# Designing a minibinder for a barstar domain protein

The target is a barstar (barnase inhibitor) domain-containing protein from Streptosporangiaceae.

Target sequence: MSRGTVEEVSARDVASRIGAATPHRLDGTRMTTSAEAMDAIVEALEPPGDGFRHNLDAFYDVLTDLSWLPPGEHLLVWSDPSALWSEDRSAYDAIRVVLAEAVADGSSGESFLSVLIMTD

Starting binder: MDREEEKRVVRKLIIKILKNPDLSPELREYLEGALEHINNGFGAGYFLYHTVRNPGKYKDLLKKAIKDVLTEEDLKLFEEALRAWKRSRGLENQ

Co-folded model of the target and the binder:
Amino acid sequence: MSRGTVEEVSARDVASRIGAATPHRLDGTRMTTSAEAMDAIVEALEPPGDGFRHNLDAFYDVLTDLSWLPPGEHLLVWSDPSALWSEDRSAYDAIRVVLAEAVADGSSGESFLSVLIMTD
Amino acid sequence: MDREEEKRVVRKLIIKILKNPDLSPELREYLEGALEHINNGFGAGYFLYHTVRNPGKYKDLLKKAIKDVLTEEDLKLFEEALRAWKRSRGLENQ
Repeated sequence: MSRGTVEEVSARDVASRIGAATPHRLDGTRMTTSAEAMDAIVEALEPPGDGFRHNLDAFYDVLTDLSWLPPGEHLLVWSDPSALWSEDRSAYDAIRVVLAEAVADGSSGESFLSVLIMTD
Repeated sequence: MDREEEKRVVRKLIIKILKNPDLSPELREYLEGALEHINNGFGAGYFLYHTVRNPGKYKDLLKKAIKDVLTEEDLKLFEEALRAWKRSRGLENQ
């Protein structure tokens, strides 16, 4: 059973949804291509390593590892997702699929990933 | 420990596959990316993911390259690494 979720939330509900979890905020206005979006998400999680390669399998690996993060729920809070959706719908769809797969597949250890897609 | 051992095994297997002169240029570039990913300090999931679930286009080509290039001993190492990777994600016994 998956520990994490992928949810759509409004700005008013974000604080209560975060609760005791650790938020990792994404500024979606700077995420207009596949590479920019993957870079932003990976950077928000601050993995060890350097030189992230822009492909979906490397992205999935990072999202399902999380071994460097403290125990508990880690929330990617994606503001302004419409920038990617409108500029590169194919990239948006592919990234959403991989996020959902990574959340469903979990991660190693006691840290796990959830994603909040902001509606406003 | 298990994550680092997975990486060591997968790195070795990729290097062995890359010695095959008959790899398509696209698969070669893809595998070089997976090797770079590990060498840069990330994980082995880039390579291992293809046998569990994989949104990319290289799944069947990679499985073929694994079977055509690796010895039976190499395949046992691959299966051990894959089982360990699945276990850490709760995907064991699949």

Every structure and outcome here is a computed prediction, and none has been tested experimentally.

## Helix 3 and the loop before it

Problem: If the binder carried Y49R, would its binding to the target get stronger?

Solution: Yes, it is predicted to get stronger. In binder helix 3, Y49 rests against target D57 and Y60 and hydrogen-bonds to E101. Arginine keeps that packing and forms salt bridges with D57 and E101, so a long, positive side chain seems to suit this acidic patch. This variant becomes the working design, which changes only when a variant improves on it.

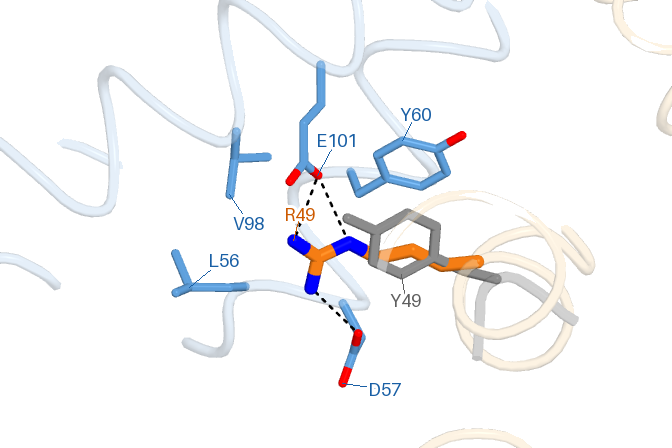
Y49R near target D57, Y60 and E101, with the old side chain gray, the new one orange and target residues blue. Only one of the repeated predictions is pictured each time, with dashes for its possible hydrogen bonds; the description keeps to bonds found in a majority of the models.

Problem: Does combining A44L, G45A and R87I strengthen the binder's hold on the target?

Solution: No, predicted binding gets far weaker, and the binder cannot be placed reliably. In the working design, G45's backbone hydrogen-bonds to target D61, A44 grazes it, and R87 has no lasting target contact. Larger side chains may crowd D61, though no single substitution can be blamed.

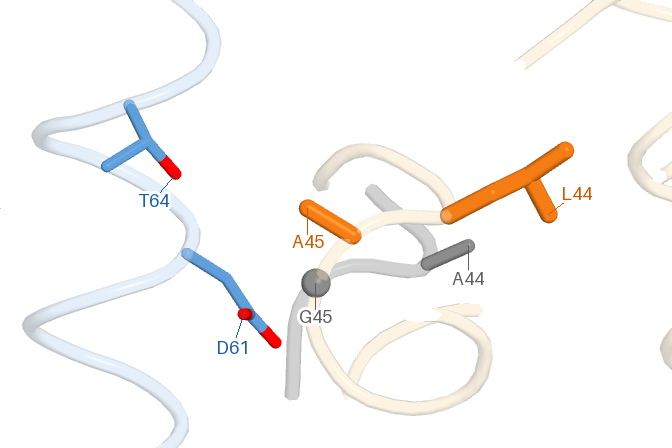
A44L and G45A beside target D61 and T64.

Problem: Is the variant with N40Q, F42Y and H50L a stronger binder than the working design, or a weaker one?

Solution: A stronger one in the prediction, and all three substitutions are kept. The binder's loop ring at 42 stays against target P47 and V62 but trades G49, D50 and F52 for P48 and W68, plausibly better company for an aromatic group. Binder Q40 leans on target G51 without asparagine's hydrogen bonds, and binder L50 gives up histidine's bond to target D57. This variant alone cannot divide the credit.

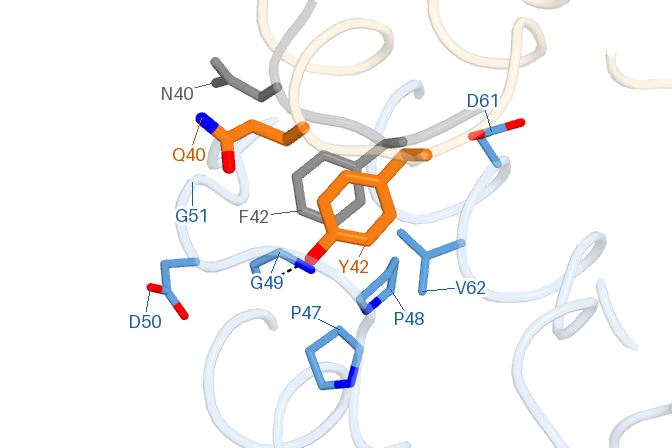
F42Y and N40Q with target P47, P48, D50, G51 and V62.

Problem: Does Y42V make this a better binder?

Solution: No, it is predicted to be far worse. Valine still reaches target P48, V62 and W68 and adds D61, but loses P47. It probably covers this nonpolar patch less fully than a broad ring does.

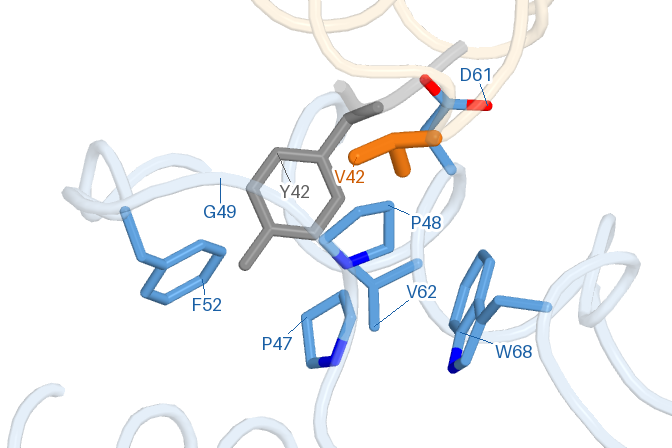
Y42V among target P47, P48, D61, V62 and W68.

## Helices 5 and 3

Problem: If the binder carried L82Y, would its binding get stronger?

Solution: No, modelled binding would weaken sharply. Neither residue at this helix 5 position makes lasting contact with the target, yet binder R3 loses contacts with target D65 and S67. The bulkier ring may disturb the binder's own helix packing.

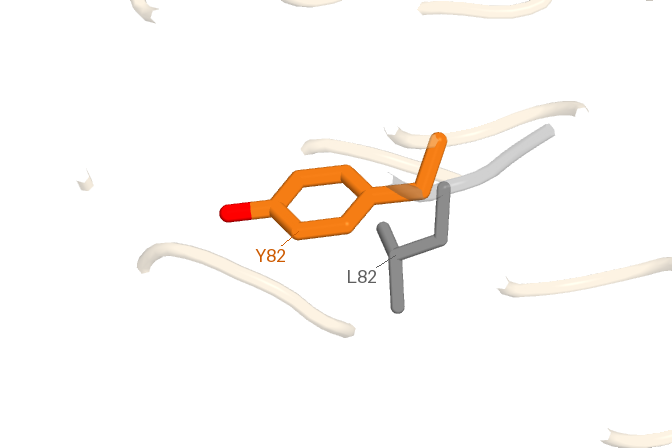
L82Y, with no target residue near enough to draw.

Problem: Do Y46E, R53M and R89K together strengthen the binder's hold?

Solution: No, predicted binding gets much weaker. Binder E46 gains a salt bridge to target R53 and keeps the hydrogen bond to N55, but lacks tyrosine's packing against both. Binder M53 loses the salt bridge to target D57, while binder K89 holds target T64 but releases D105. Any of these losses could contribute.

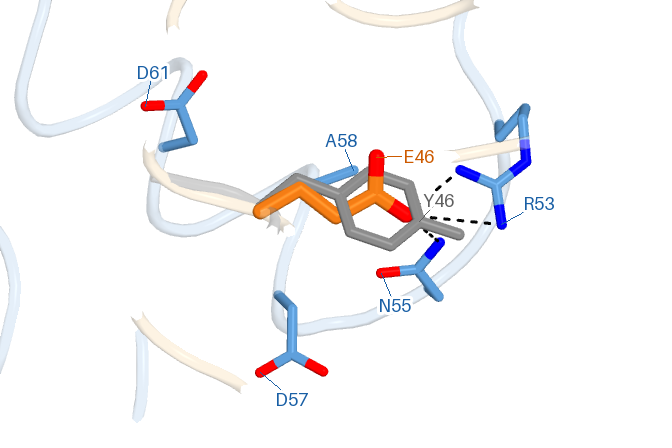
Y46E facing target R53, N55, D57 and A58.

Problem: Which better describes the Y46I variant: stronger than the working design, or weaker?

Solution: Far weaker, by prediction. Isoleucine still sits against target D57 and A58 but loses R53 and N55, including the hydrogen bond. Nonpolar bulk apparently cannot replace tyrosine's reach and polar tip.

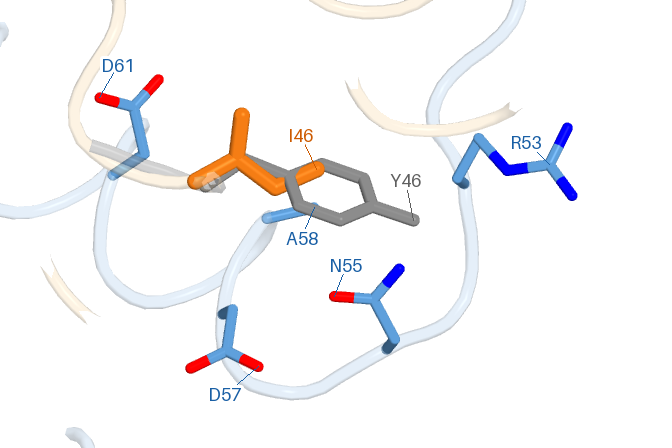
Y46I beside target R53, N55, D57 and A58.

## Around the loops and helix 1

Problem: Does G41R make this a better binder?

Solution: No, the model makes it a worse one. Glycine only brushes target P48, whereas arginine bonds to its backbone and forms a salt bridge with D50. Meanwhile, binder Y42 loses target P48, and binder Y30 its bond to target D57. The new contacts may come at the cost of a well-seated loop.

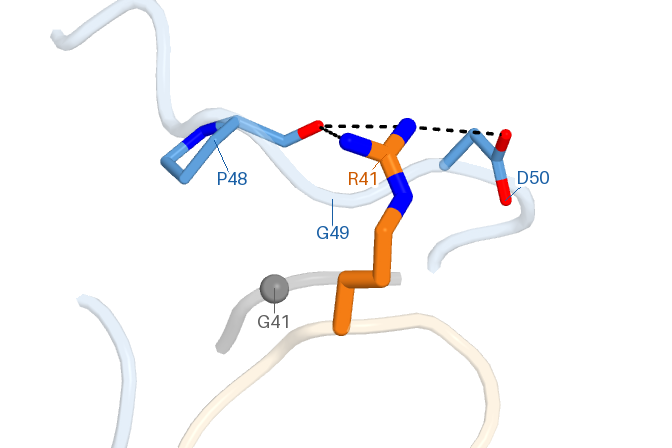
G41R next to target P48, G49 and D50.

Problem: If the binder carried A44H, would it bind more strongly?

Solution: No, it is expected to bind far more weakly. Alanine's faint contact with target D61 becomes a backbone hydrogen bond, but binder R3 loses contacts with target D65 and S67. As with the variant containing A44L, there may be too little room for a large side chain.

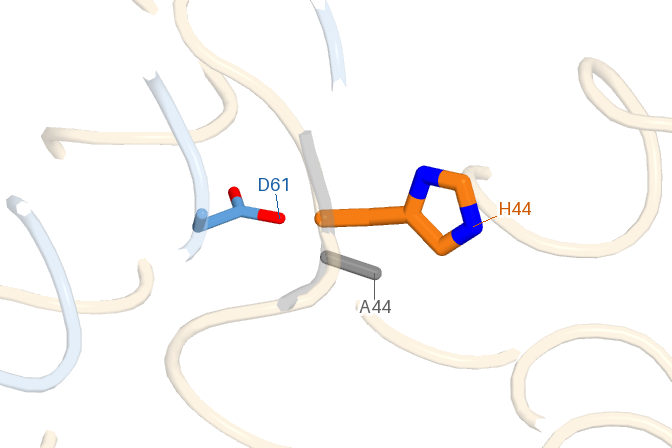
A44H alongside target D61.

Problem: Does R3L strengthen how the binder holds the target?

Solution: No, computed binding gets far weaker. From helix 1, arginine lies against target D65 and S67, forming a salt bridge with the former and a hydrogen bond with the latter. Leucine can form neither and loses steady contact, which suggests that R3 anchors this edge.

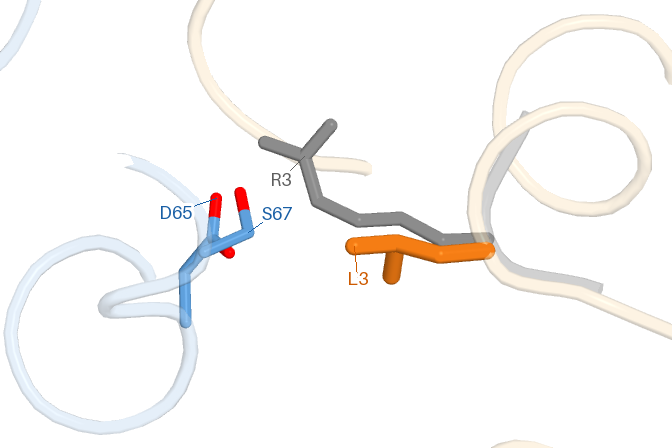
R3L with target D65 and S67.

Problem: Is the N20S variant a stronger binder than the working design, or a weaker one?

Solution: A stronger binder, the prediction says, and S20 joins the working design. Neither asparagine nor serine in this loop steadily touches the target. Binder Y30 gains a hydrogen bond to target N55, but the contacts do not explain how.

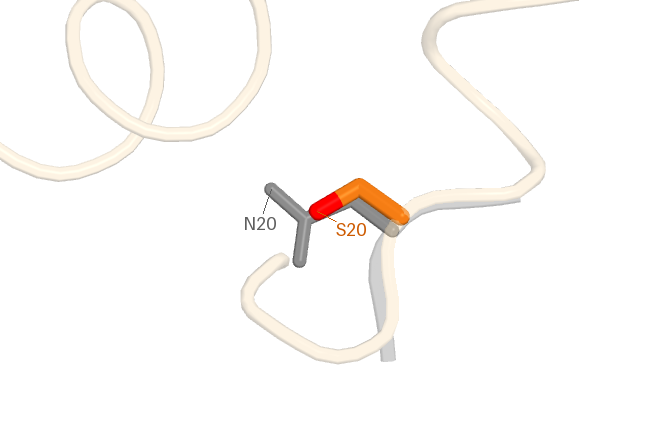
N20S, with no target residue within drawing range.

## Helices 2 and 3

Problem: Does Q40N make this a better binder?

Solution: No, a worse one in the model. Glutamine now bonds to the backbone of target D50 and rests on G51. Restoring asparagine adds hydrogen bonds there, but binder Y42 exchanges target P48 for D50 and F52. The reversal supports glutamine in its own right, perhaps because it lets the ring sit better.

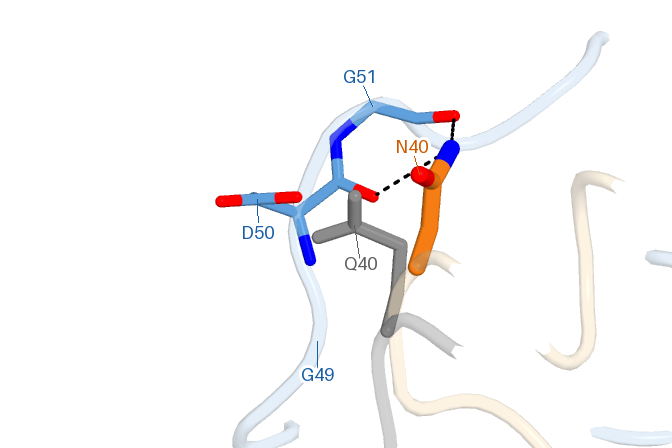
Q40N against target G49, D50 and G51.

Problem: If the binder carried Y30F, G33K and Y46H, would binding get stronger?

Solution: No, predicted binding would weaken greatly, with no dependable arrangement of the complex. Binder F30 lacks the hydroxyl for bonding to target N55 and D57, binder K33 puts positive charge near target R53, and binder H46 has a smaller ring than tyrosine. Each is a plausible cause.

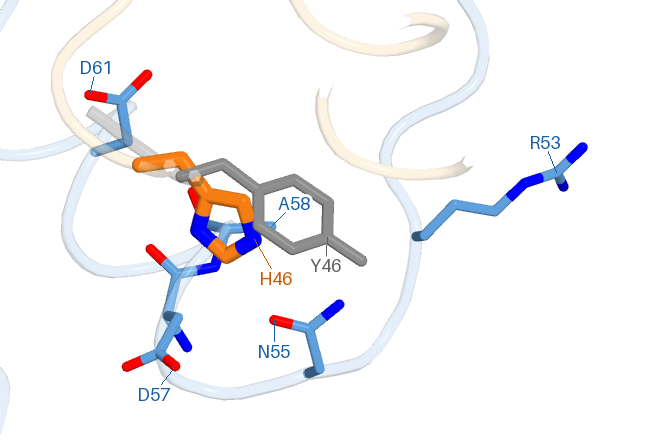
Y46H near target R53, N55, D57 and A58.

Problem: Does Y46K strengthen the binder's grip?

Solution: No, modelled binding gets far weaker. Lysine leaves tyrosine's place on target R53, N55, D57 and A58 for Y60 and a salt bridge with D105, and the binder shifts. Tyrosine seems to help set the position of the whole binder.

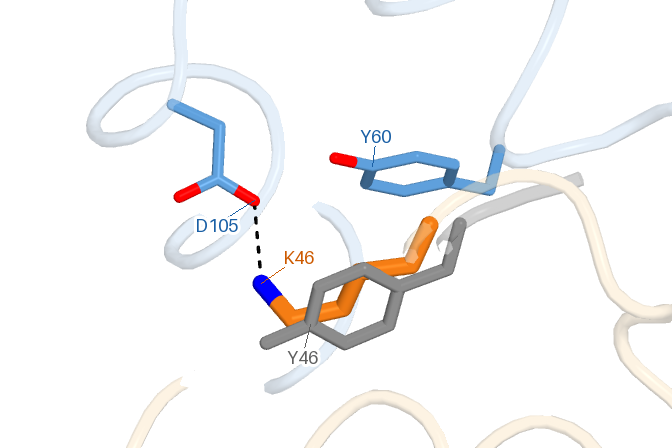
Y46K with target Y60 and D105, the old binder overlaid on the new pose.

Problem: Which better describes the variant with Y30W, E32D and L50R: stronger than the working design, or weaker?

Solution: Weaker, as predicted. Binder W30 keeps a bond to target D57 but loses N55, and binder D32 drops a glancing contact with target R53. Binder R50 gains a salt bridge to target D57 while binder R53 loses its own, so the added charge may merely replace an existing one.

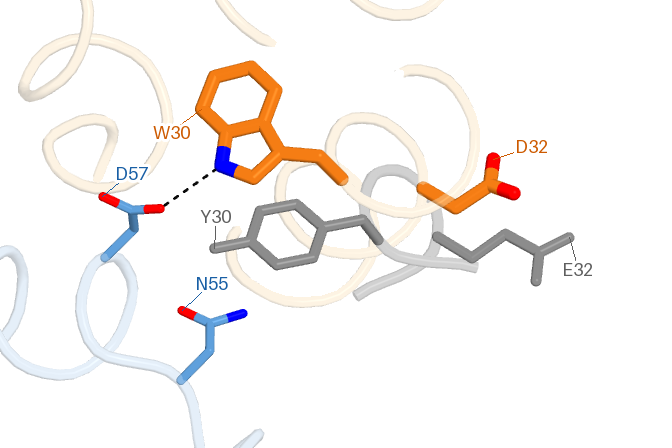
Y30W and E32D with target N55 and D57.

## The rim and centre of the interface

Problem: Do R3K, E36L and L91F make this a better binder?

Solution: No, a far worse one is predicted. Binder K3 keeps the salt bridge to target D65 but loses S67. Binder L36 touches target R53 without glutamate's charge pairing, and binder F91 makes fuller contact with target D105. The lost polar contacts probably outweigh the added packing, though their effects are not separated.

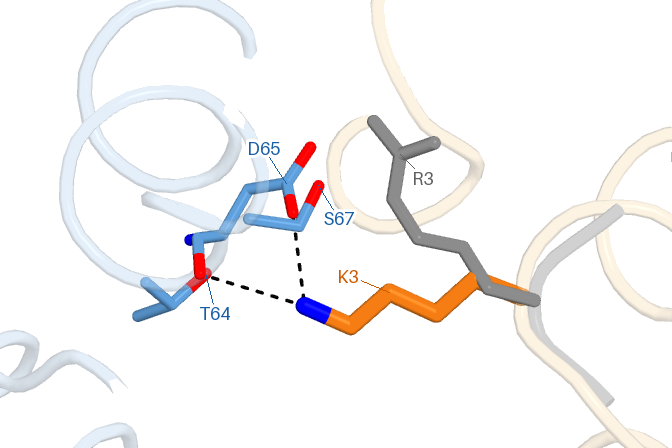
R3K beside target T64, D65 and S67.

Problem: If the binder carried R49E, would its binding get stronger?

Solution: No, it is predicted to weaken drastically, leaving the binder's placement uncertain. Arginine pairs with target D57 and E101, and glutamate would likely repel both. That fits the order seen here: positive arginine, then neutral tyrosine, with negative glutamate unable to hold a reliable pose.

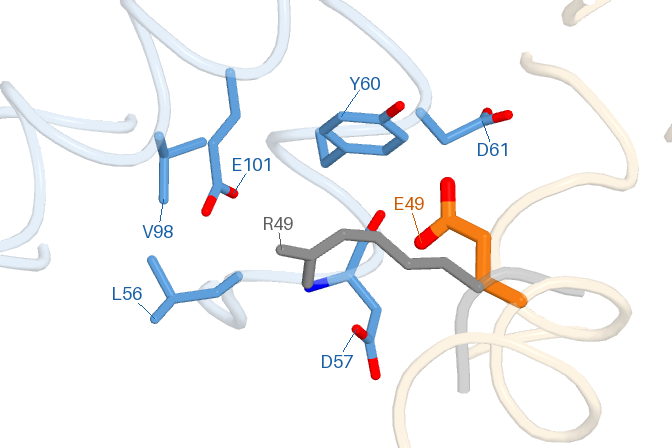
R49E among target D57, Y60, D61 and E101.

Problem: Does R89Q strengthen the binder's hold on the target?

Solution: No, computed binding gets much weaker. Glutamine still hydrogen-bonds to target T64 but loses arginine's packing against T64 and D105. Arginine's length and broad, charged tip may both matter, since lysine also missed D105.

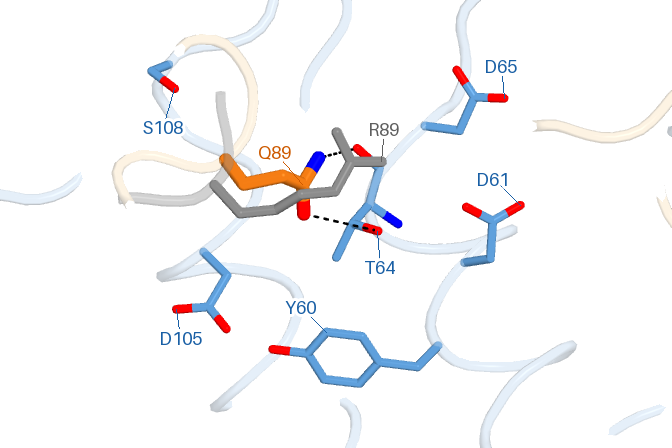
R89Q near target T64, D105 and S108.

Problem: Is the variant with Y42W, Y46N and L91K stronger than the working design, or weaker?

Solution: Far weaker in the prediction, which finds no trustworthy bound arrangement. Binder W42 may be too large for the site by target P47 and W68, and binder N46 too short to cover target R53 through A58. Binder L91 only skims target Y60 and D105, making the tyrosines the likelier, though unproven, explanation.

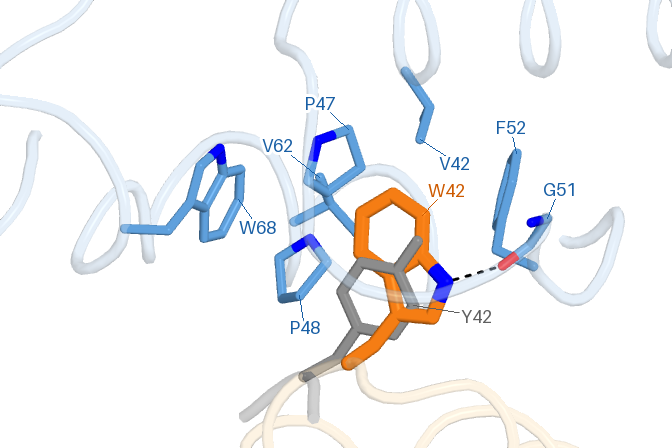
Y42W among target P47, P48, F52, V62 and W68.

## What this target wants from a binder

The best design carries N20S, N40Q, F42Y, Y49R and H50L. It is predicted to bind far better than the starting binder, with a confidently modelled interface.

Final binder: MDREEEKRVVRKLIIKILKSPDLSPELREYLEGALEHINQGYGAGYFLRLTVRNPGKYKDLLKKAIKDVLTEEDLKLFEEALRAWKRSRGLENQ

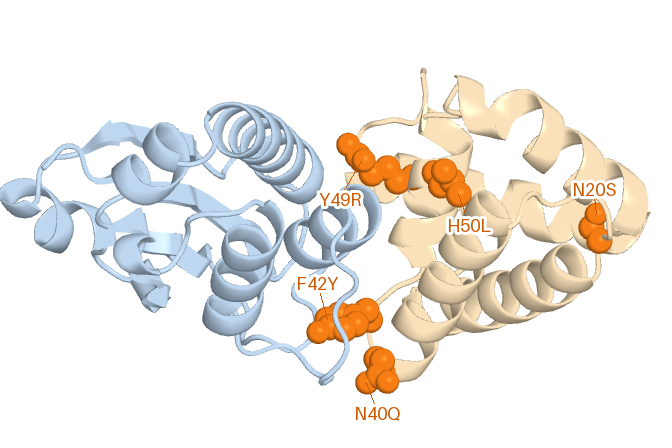
The final complex, with the target pale blue, the binder pale orange and side chains that differ from the start as orange spheres.

The predictions favor arginines facing the target's acidic surface: binder R49 between target D57 and E101, binder R3 at target D65 and S67, and binder R89 at target T64 and D105. They also favor tyrosines, with binder Y42 on target P47, P48, V62 and W68, and binder Y46 across target R53, N55, D57 and A58. Glutamine is preferred to asparagine at binder position 40, and serine helps at 20 for unclear reasons.

Other contacts look worth keeping, although none was tested alone. Binder Y30 bonds to target N55 and D57, binder E36 pairs with target R53, and binder H37 and the backbones of G43 and G45 bond to target D61.

The predictions argue against negative charge at binder position 49, extra bulk at 41, 44 or 82, and replacing the key tyrosines and arginines. A new salt bridge or hydrogen bond is no guarantee of progress: several variants gain one, lose contacts elsewhere and are predicted to bind more weakly.